Engineer: The target is the prevent-host-death protein from Actinomycetes.

Target sequence: MSAVHFESYTEARAHLKDLLNAAERGQVATVRRDSVTTAVVSVERLRHFLASLIPSRAEVVPESGGWSVFIPGLPVAADGASFDEAITEMIDALREYAEDWQDHLLDAPNHRDNWGLVQLISLSDDDQLRDWLVGAAK

Starting minibinder: MFTKKQQRAAEMFVWYIFREYGVTISLEEAEELFEIARKKLGMSEEELMYNMFFDERVEEVVREMAEEIKREREAER

The predicted pose of the binder on its target:
Amino acid sequence: MSAVHFESYTEARAHLKDLLNAAERGQVATVRRDSVTTAVVSVERLRHFLASLIPSRAEVVPESGGWSVFIPGLPVAADGASFDEAITEMIDALREYAEDWQDHLLDAPNHRDNWGLVQLISLSDDDQLRDWLVGAAK
Amino acid sequence: MFTKKQQRAAEMFVWYIFREYGVTISLEEAEELFEIARKKLGMSEEELMYNMFFDERVEEVVREMAEEIKREREAER
């Protein structure tokens, strides 16, 4: 089965239902607008794919009076009085980073390559992020 | 006035200094040192927080801070 593709914004708009149905079935639908081609994909399939490619590598360390969480290579850290609180604070830190990334870091050389991580964070609910973090903490 | 982002920046500074230099500082010390480093580098809070692991100028300034802390603590023994 070939991918669903539309050569213009106007064509895609007229066929939006076909575009969304293709994505729902697990296909990648594409729309060309000017020199850029964009894709419409299932959120659940994209999130699952990103999670499989990007392990959190979170380091969870007990310390006096609590727990600390850090992800090597990313500018995020958190702590909490309990393991669960530390993970909750890390989820908040990840969401802050993703928001700042989308707002003004996406083209910065040191942050540009974090697109996949930012999408994983943005497409995940708190339980999914917790599972992602804890799976690496083992 | 302390925001949640400012608290996280101090936490990152504590981790950065400990991991790279084996020096433990309090969150209060980290807040002070973070501001000193930020002003010396001419960076906003967010710029320093998000770039401290990537920017060589940050690394140089923080290394000097960590080495000074070590010398002061050894001199107090």

Analyst: Every structure and binding outcome here is computed, and none is measured.

Engineer: Would F18K, L27Y and F53Y in the binder be a gain or a loss for binding?

Analyst: A predicted gain, making this the current lead. The starting design has no reliable placement on the target. Now loop residue Y53 rests against target G73, Y27 in helix 2 grazes target S68 and D79, and K18 in helix 1 finds no lasting partner. No single substitution can take the credit.

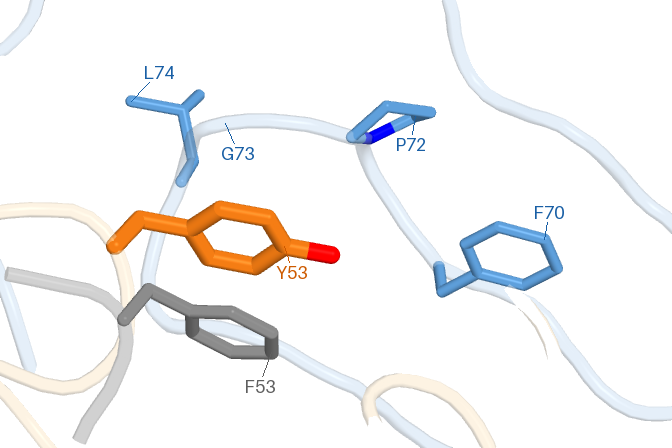
F53Y near target F70, P72, G73 and L74, with old side chains gray, new ones orange and target residues blue. Throughout, dashed lines are the polar contacts of just the one model drawn; the discussion ignores those that don't recur across predictions.

Engineer: What is your verdict on R8Y, M12F and E46R: help, hindrance or neither?

Analyst: A large predicted hindrance, with no convincing bound arrangement left. In helix 1, R8 forms salt bridges with target E89 and E96, and M12 lies against target P75. In helix 3, E46 hydrogen-bonds to target H104. Removing a positive charge from that acidic patch is one plausible cause.

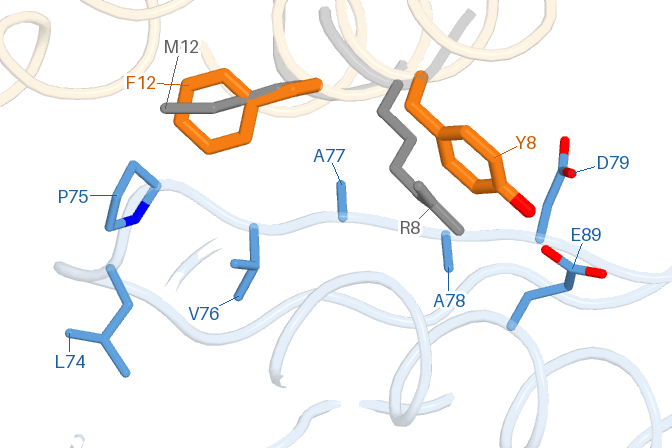
R8Y and M12F, overlaid on the earlier pose, near target P75, A77 and E89.

Engineer: Suppose I introduce E11S. What happens to binding?

Analyst: Predicted binding increases, and S11 joins the lead. The helix 1 glutamate sits against target A78 and D79, putting two negative charges together. Serine probably relieves that repulsion, and it hydrogen-bonds to D79.

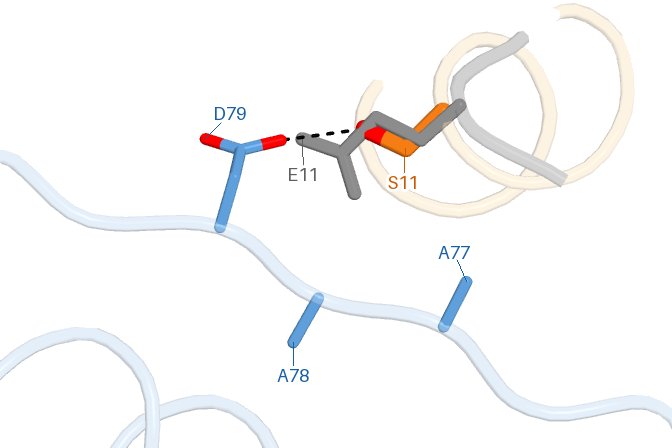
E11S beside target A77, A78 and D79.

Engineer: Is N51L with F54N and D55H predicted to improve on the current lead?

Analyst: No, a step backward. Leucine at the end of helix 3 cannot keep N51's hydrogen bonds to target N110 and H111. In the following loop, N54 keeps only N110 of F54's target partners, losing P75 and H111, while H55 gives up a faint contact. Binder R8 also loses its bridge to target E89.

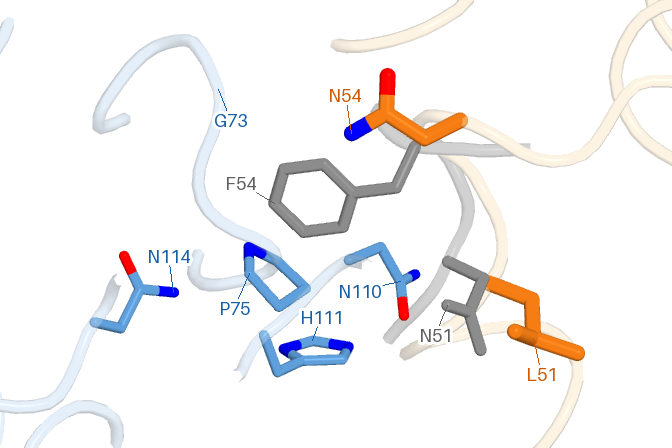
F54N and N51L near target P75, N110 and H111.

Engineer: Would S11N with E46D be a gain or a loss?

Analyst: A predicted loss, and the placement becomes uncertain. Both alter hydrogen-bonding side chains, S11 to target D79 and E46 to target H104. Asparagine may be too bulky, or aspartate too short.

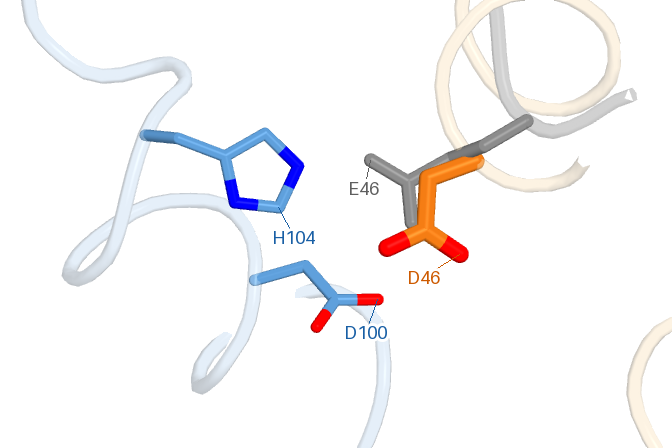
E46D near target D100 and H104.

Engineer: Do K5T, M49V and Y50F help or hinder?

Analyst: They hinder greatly in the prediction, leaving no dependable pose. K5 in helix 1 pairs with target E96 and D100. In helix 3, M49 only brushes target P75, while Y50 nestles among target P75, Y97 and L105 and hydrogen-bonds to D100. Losing both the lysine's charge and the tyrosine's hydroxyl could leave D100 without partners.

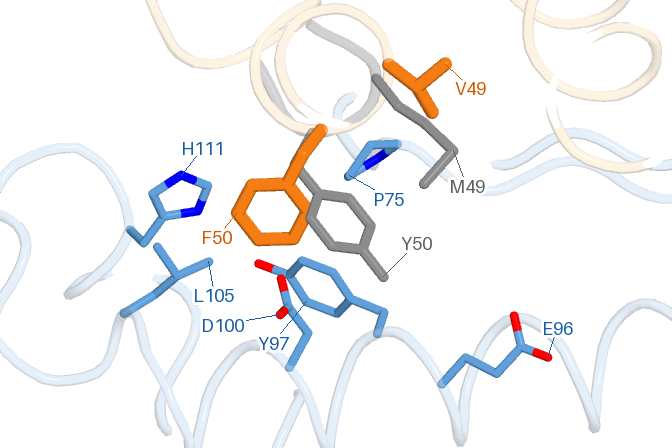
Y50F and M49V near target P75, Y97, D100 and L105.

Engineer: What happens to binding with Y53R alone?

Analyst: Predicted binding decreases. The tyrosine lies against target G73, whereas arginine only skims target F70, P72 and G73, and binder R19 loses its contact with P72. A flat ring probably suits this uncharged surface better than a flexible, charged chain.

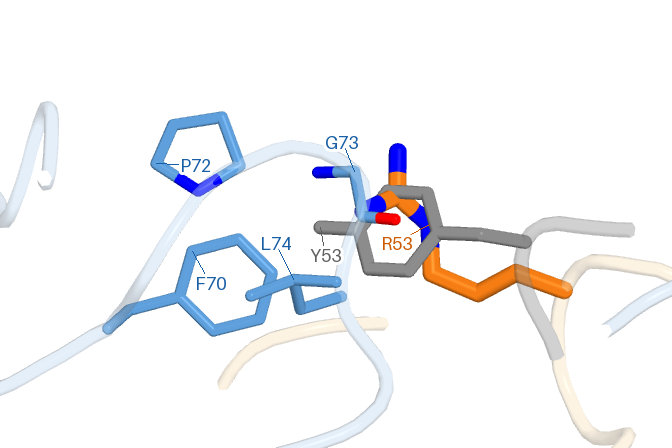
Y53R near target F70, P72, G73 and L74.

Engineer: Is R8M an improvement on the lead?

Analyst: No, a large predicted step backward, with no trustworthy pose. Methionine is long enough to mimic some of arginine's packing against target D92 and A93, but cannot form salt bridges with E89 and E96. This lone substitution suggests the charge matters.

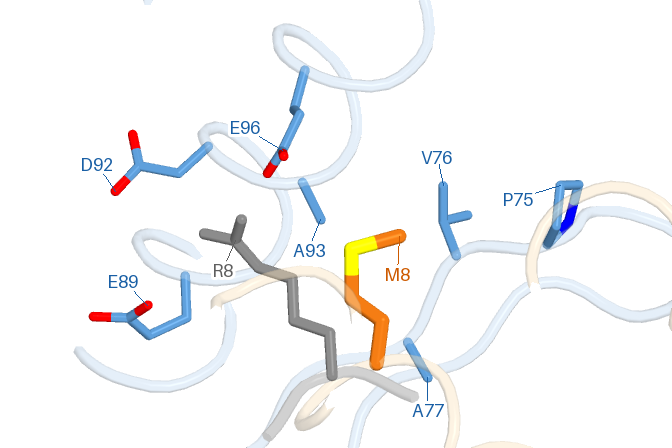
R8M near target E89, D92, A93 and E96.

Engineer: Would W15Q with F54S be a gain or a loss?

Analyst: Neither, as modelled, so the lead stays. In helix 1, W15 covers target V61, E63, S68 and F70 and hydrogen-bonds to S68. Glutamine covers less but bonds to both E63 and S68. S54 trades packing on target P75 and H111 for a hydrogen bond to N110, and binder N51 loses its bond to H111. The exchanges may cancel.

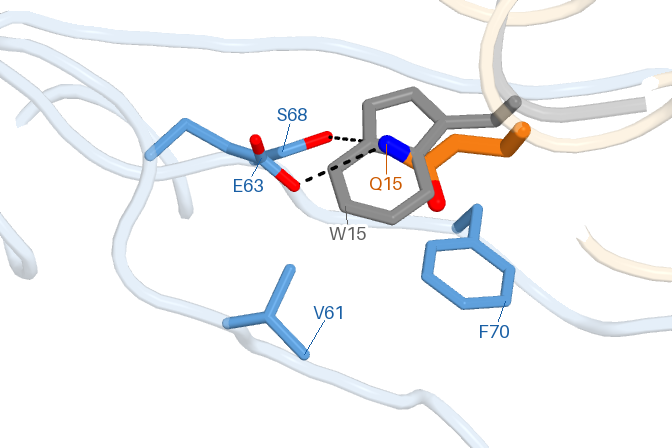
W15Q against target V61, E63, S68 and F70.

Engineer: And your verdict on W15Q with T24R and M49L?

Analyst: A predicted help, and all three carry forward. Q15 makes the same two hydrogen bonds. Loop residue T24 has no regular partner, but arginine reaches target E63 to form a salt bridge, a plausible source of the gain. L49, like methionine, just grazes target P75. Binder S11 also settles against target A77 and A78, and binder Y27 against S64.

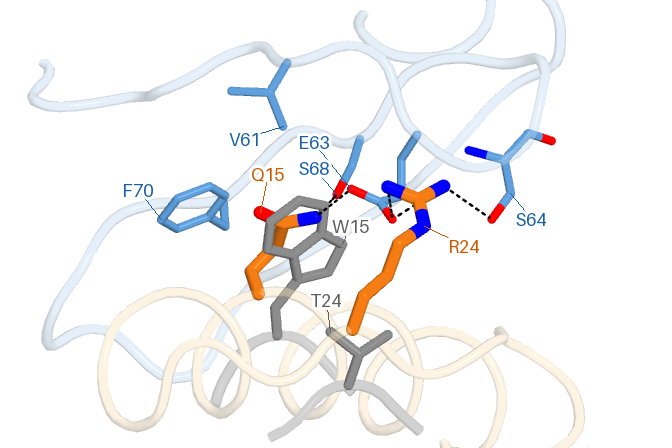
W15Q and T24R near target E63, S68 and F70.

Engineer: If I introduce E46Y, N51G and Y53F, what happens?

Analyst: Predicted binding decreases sharply, and the pose is no longer reliable. The substitutions remove the side chains that bond to target H104 and N110, plus the hydroxyl of the ring lying on target G73 and L74. Glycine may also loosen helix 3, but the causes cannot be separated.

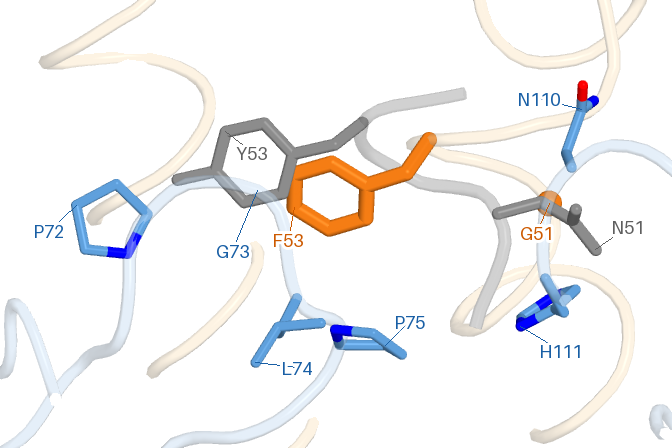
Y53F and N51G near target G73, L74, N110 and H111.

Engineer: Do R19K, Y27F and Y50F improve on the lead?

Analyst: No, a predicted step backward. F50 stays in its pocket but lacks the hydrogen bond to target D100. F27 keeps target D79 and loses E63 and S64. K19, in helix 1, retains the salt bridge to target E59 but leaves F70. The tyrosine hydroxyls seem useful, though neither is tested alone.

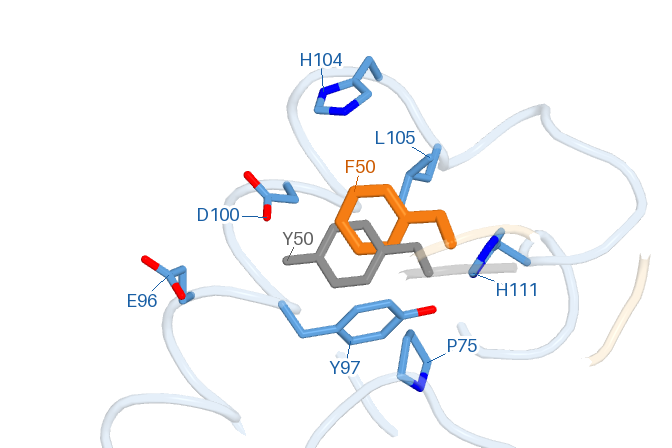
Y50F among target P75, Y97, D100 and L105.

Engineer: Would K39R with F54S be a gain or a loss?

Analyst: A predicted gain, and both enter the lead. Neither residue at position 39, in helix 2, holds a contact with the target. S54 gives up packing on target H111 but hydrogen-bonds to N110, while binder R19 leaves target F70. The new bond may help, although F54S was also in an earlier neutral pair.

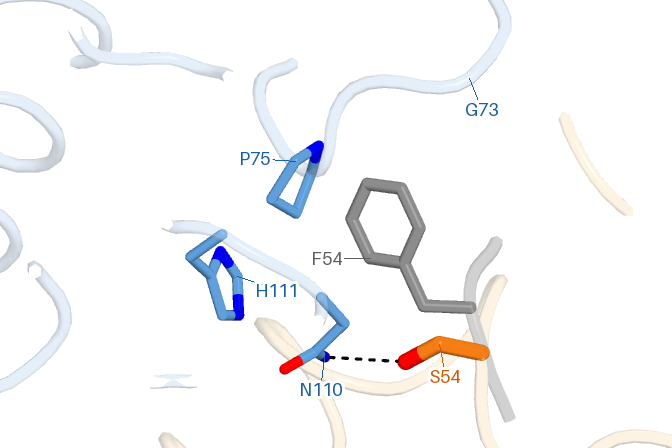
F54S near target N110 and H111.

Engineer: Are R8A, L49K and Y53H a help or a hindrance?

Analyst: A large predicted hindrance. Alanine loses R8's bridge to target E96 and its packing on A93. K49, in place of a lightly touching leucine, picks up E96, but that does not rescue the design. H53 keeps target G73 and loses L74, and binder K5 loses its bridge to target D100. The result fits the earlier sensitivity at position 8.

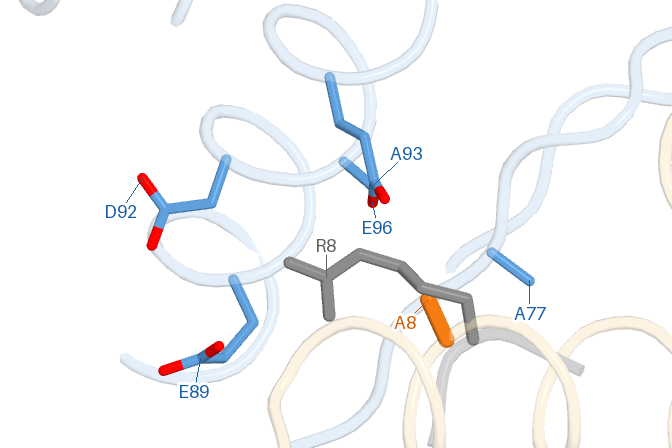
R8A near target E89, A93 and E96.

Engineer: What happens with Q6E and M12L?

Analyst: Predicted binding stays put, so neither is kept. Position 6 in helix 1 has no stable target partner either way. L12 preserves methionine's hydrophobic contact with target P75 and adds A77, without evident benefit.

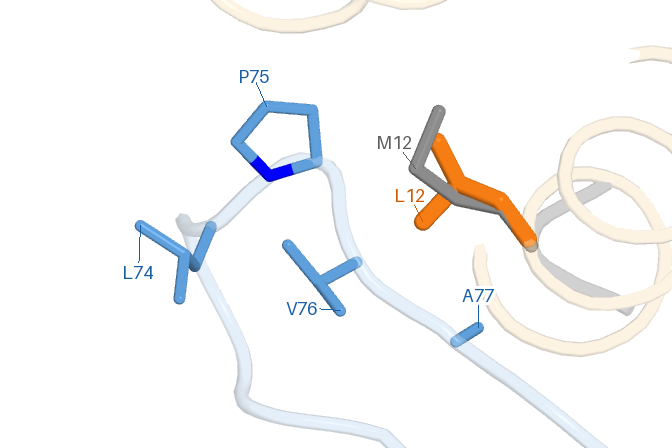
M12L near target P75 and A77.

Engineer: Is K4H with S11L and S54T an improvement?

Analyst: No, a large predicted step backward. Histidine, mostly uncharged, loses the salt bridges from K4 in helix 1 to target E89 and D92. L11 still touches target A77, A78 and D79 but cannot hydrogen-bond to D79, and binder Q15 loses its hold on target S68. T54 keeps serine's contacts with target N110, so the helix 1 substitutions are the likelier culprits.

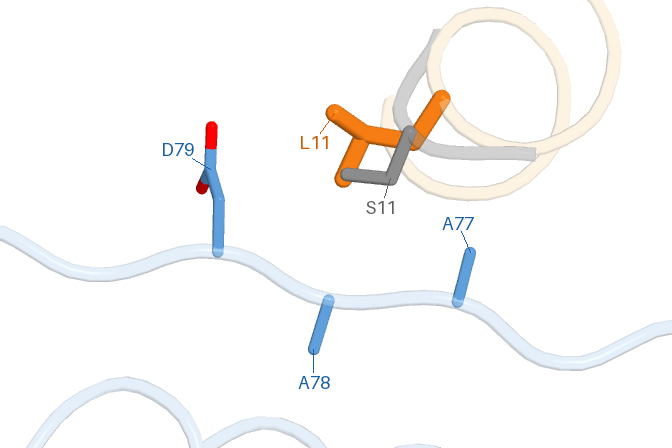
S11L beside target A77, A78 and D79.

Engineer: Would K5Y be a gain or a loss?

Analyst: A predicted loss. Lysine bridges both target E96 and D100, while tyrosine offers only a hydrogen bond to D100. This acidic surface appears to prefer a positive charge to a neutral donor.

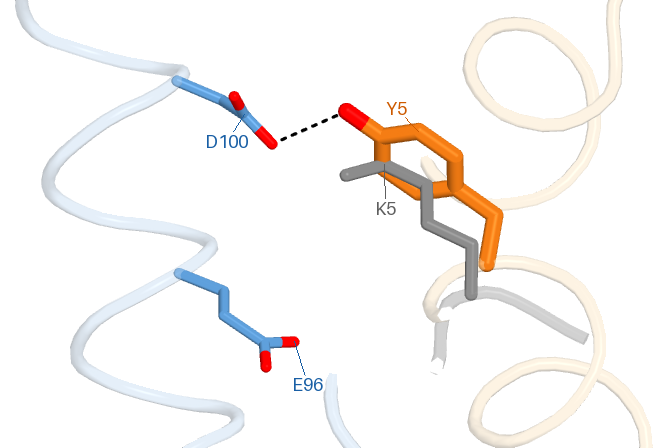
K5Y near target E96 and D100.

Engineer: What is your verdict on A9G, R19Q and M52T?

Analyst: A predicted help, and all three are kept. Q19 rests on target F70, giving up arginine's bridge to E59 and contact with P72. Position 9 in helix 1 and loop position 52 make no persistent target contact before or after. Binder R8 gains a hydrogen bond to the target's E89 backbone and binder Y53 reaches P75, while binder K5 loses its bridge to E96. These mixed contacts do not clearly explain the gain.

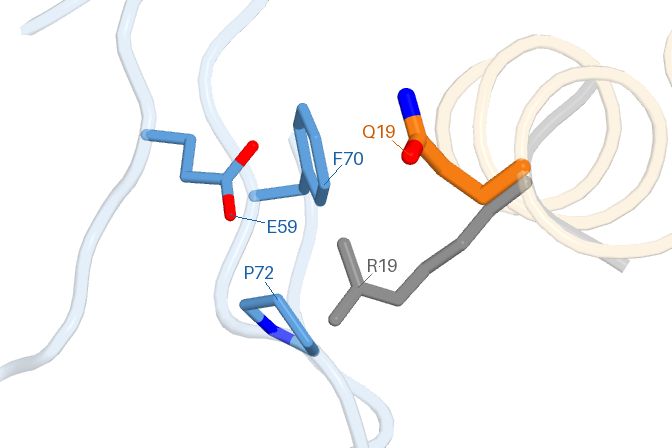
R19Q near target E59, F70 and P72.

Engineer: Suppose I introduce K4N, Y50N and Y53F. What happens?

Analyst: Predicted binding decreases steeply, with no credible placement. K4, now lying against target E96, loses its charge, and the ring on target G73, L74 and P75 loses its hydroxyl. Asparagine is probably too small to fill Y50's pocket among target P75, Y97 and L105, though the blame may be shared.

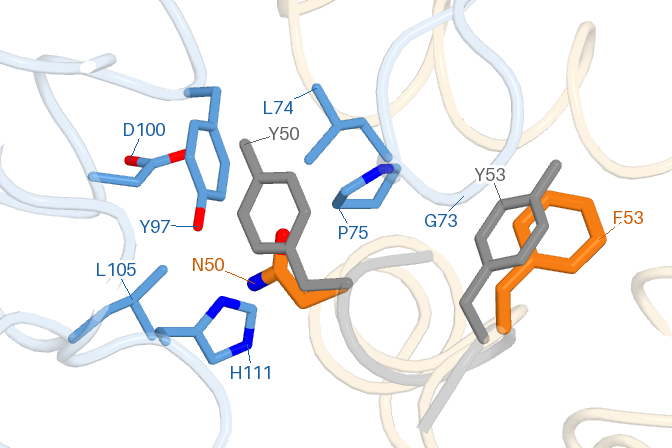
Y50N and Y53F, overlaid on the earlier pose, near target G73, P75, Y97 and D100.

Engineer: Which design is best overall?

Analyst: The lead that takes in A9G, R19Q and M52T. It is predicted to bind far better than the starting design, with a confidently modelled interface.

Its sequence is: MFTKKQQRGASMFVQYIKQEYGVRISYEEAEELFEIARRKLGMSEEELLYNTYSDERVEEVVREMAEEIKREREAER

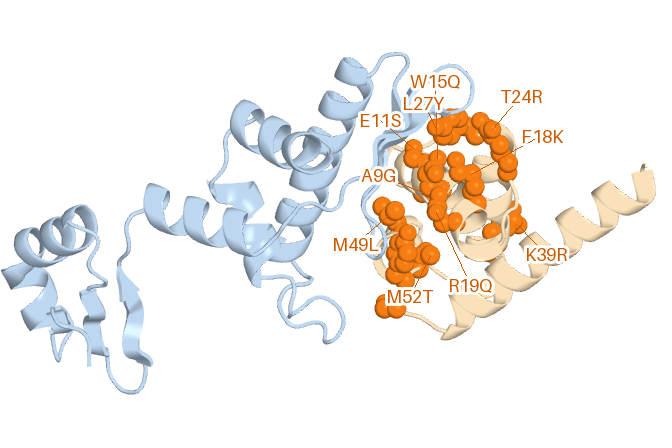
The final complex, with the target pale blue, the binder pale orange and side chains that differ from the start as orange spheres.

Engineer: What does this target want from a binder?

Analyst: The predictions favor positive side chains at binder positions 4, 5 and 8, facing the target's acidic E89, D92, E96 and D100, with the clearest evidence for R8 and K5. They favor a small hydrogen-bonding serine at 11 beside target D79. Around target E63, the best design places binder Q15, K18, R24 and Y27, although each arrived with other substitutions.

Further along, they favor tyrosine at binder position 50, filling the pocket by target P75, Y97 and L105 and bonding to D100, and tyrosine at 53 against target G73 to P75. Polar binder residues E46, N51 and S54 supply hydrogen bonds to target H104 and N110.

They disfavor neutralizing the positive residues early in helix 1, putting an acid at 11 or putting arginine at 53. Larger replacements for S11 and removal of the tyrosine hydroxyls also appear only in variants that fare worse, though always alongside other changes.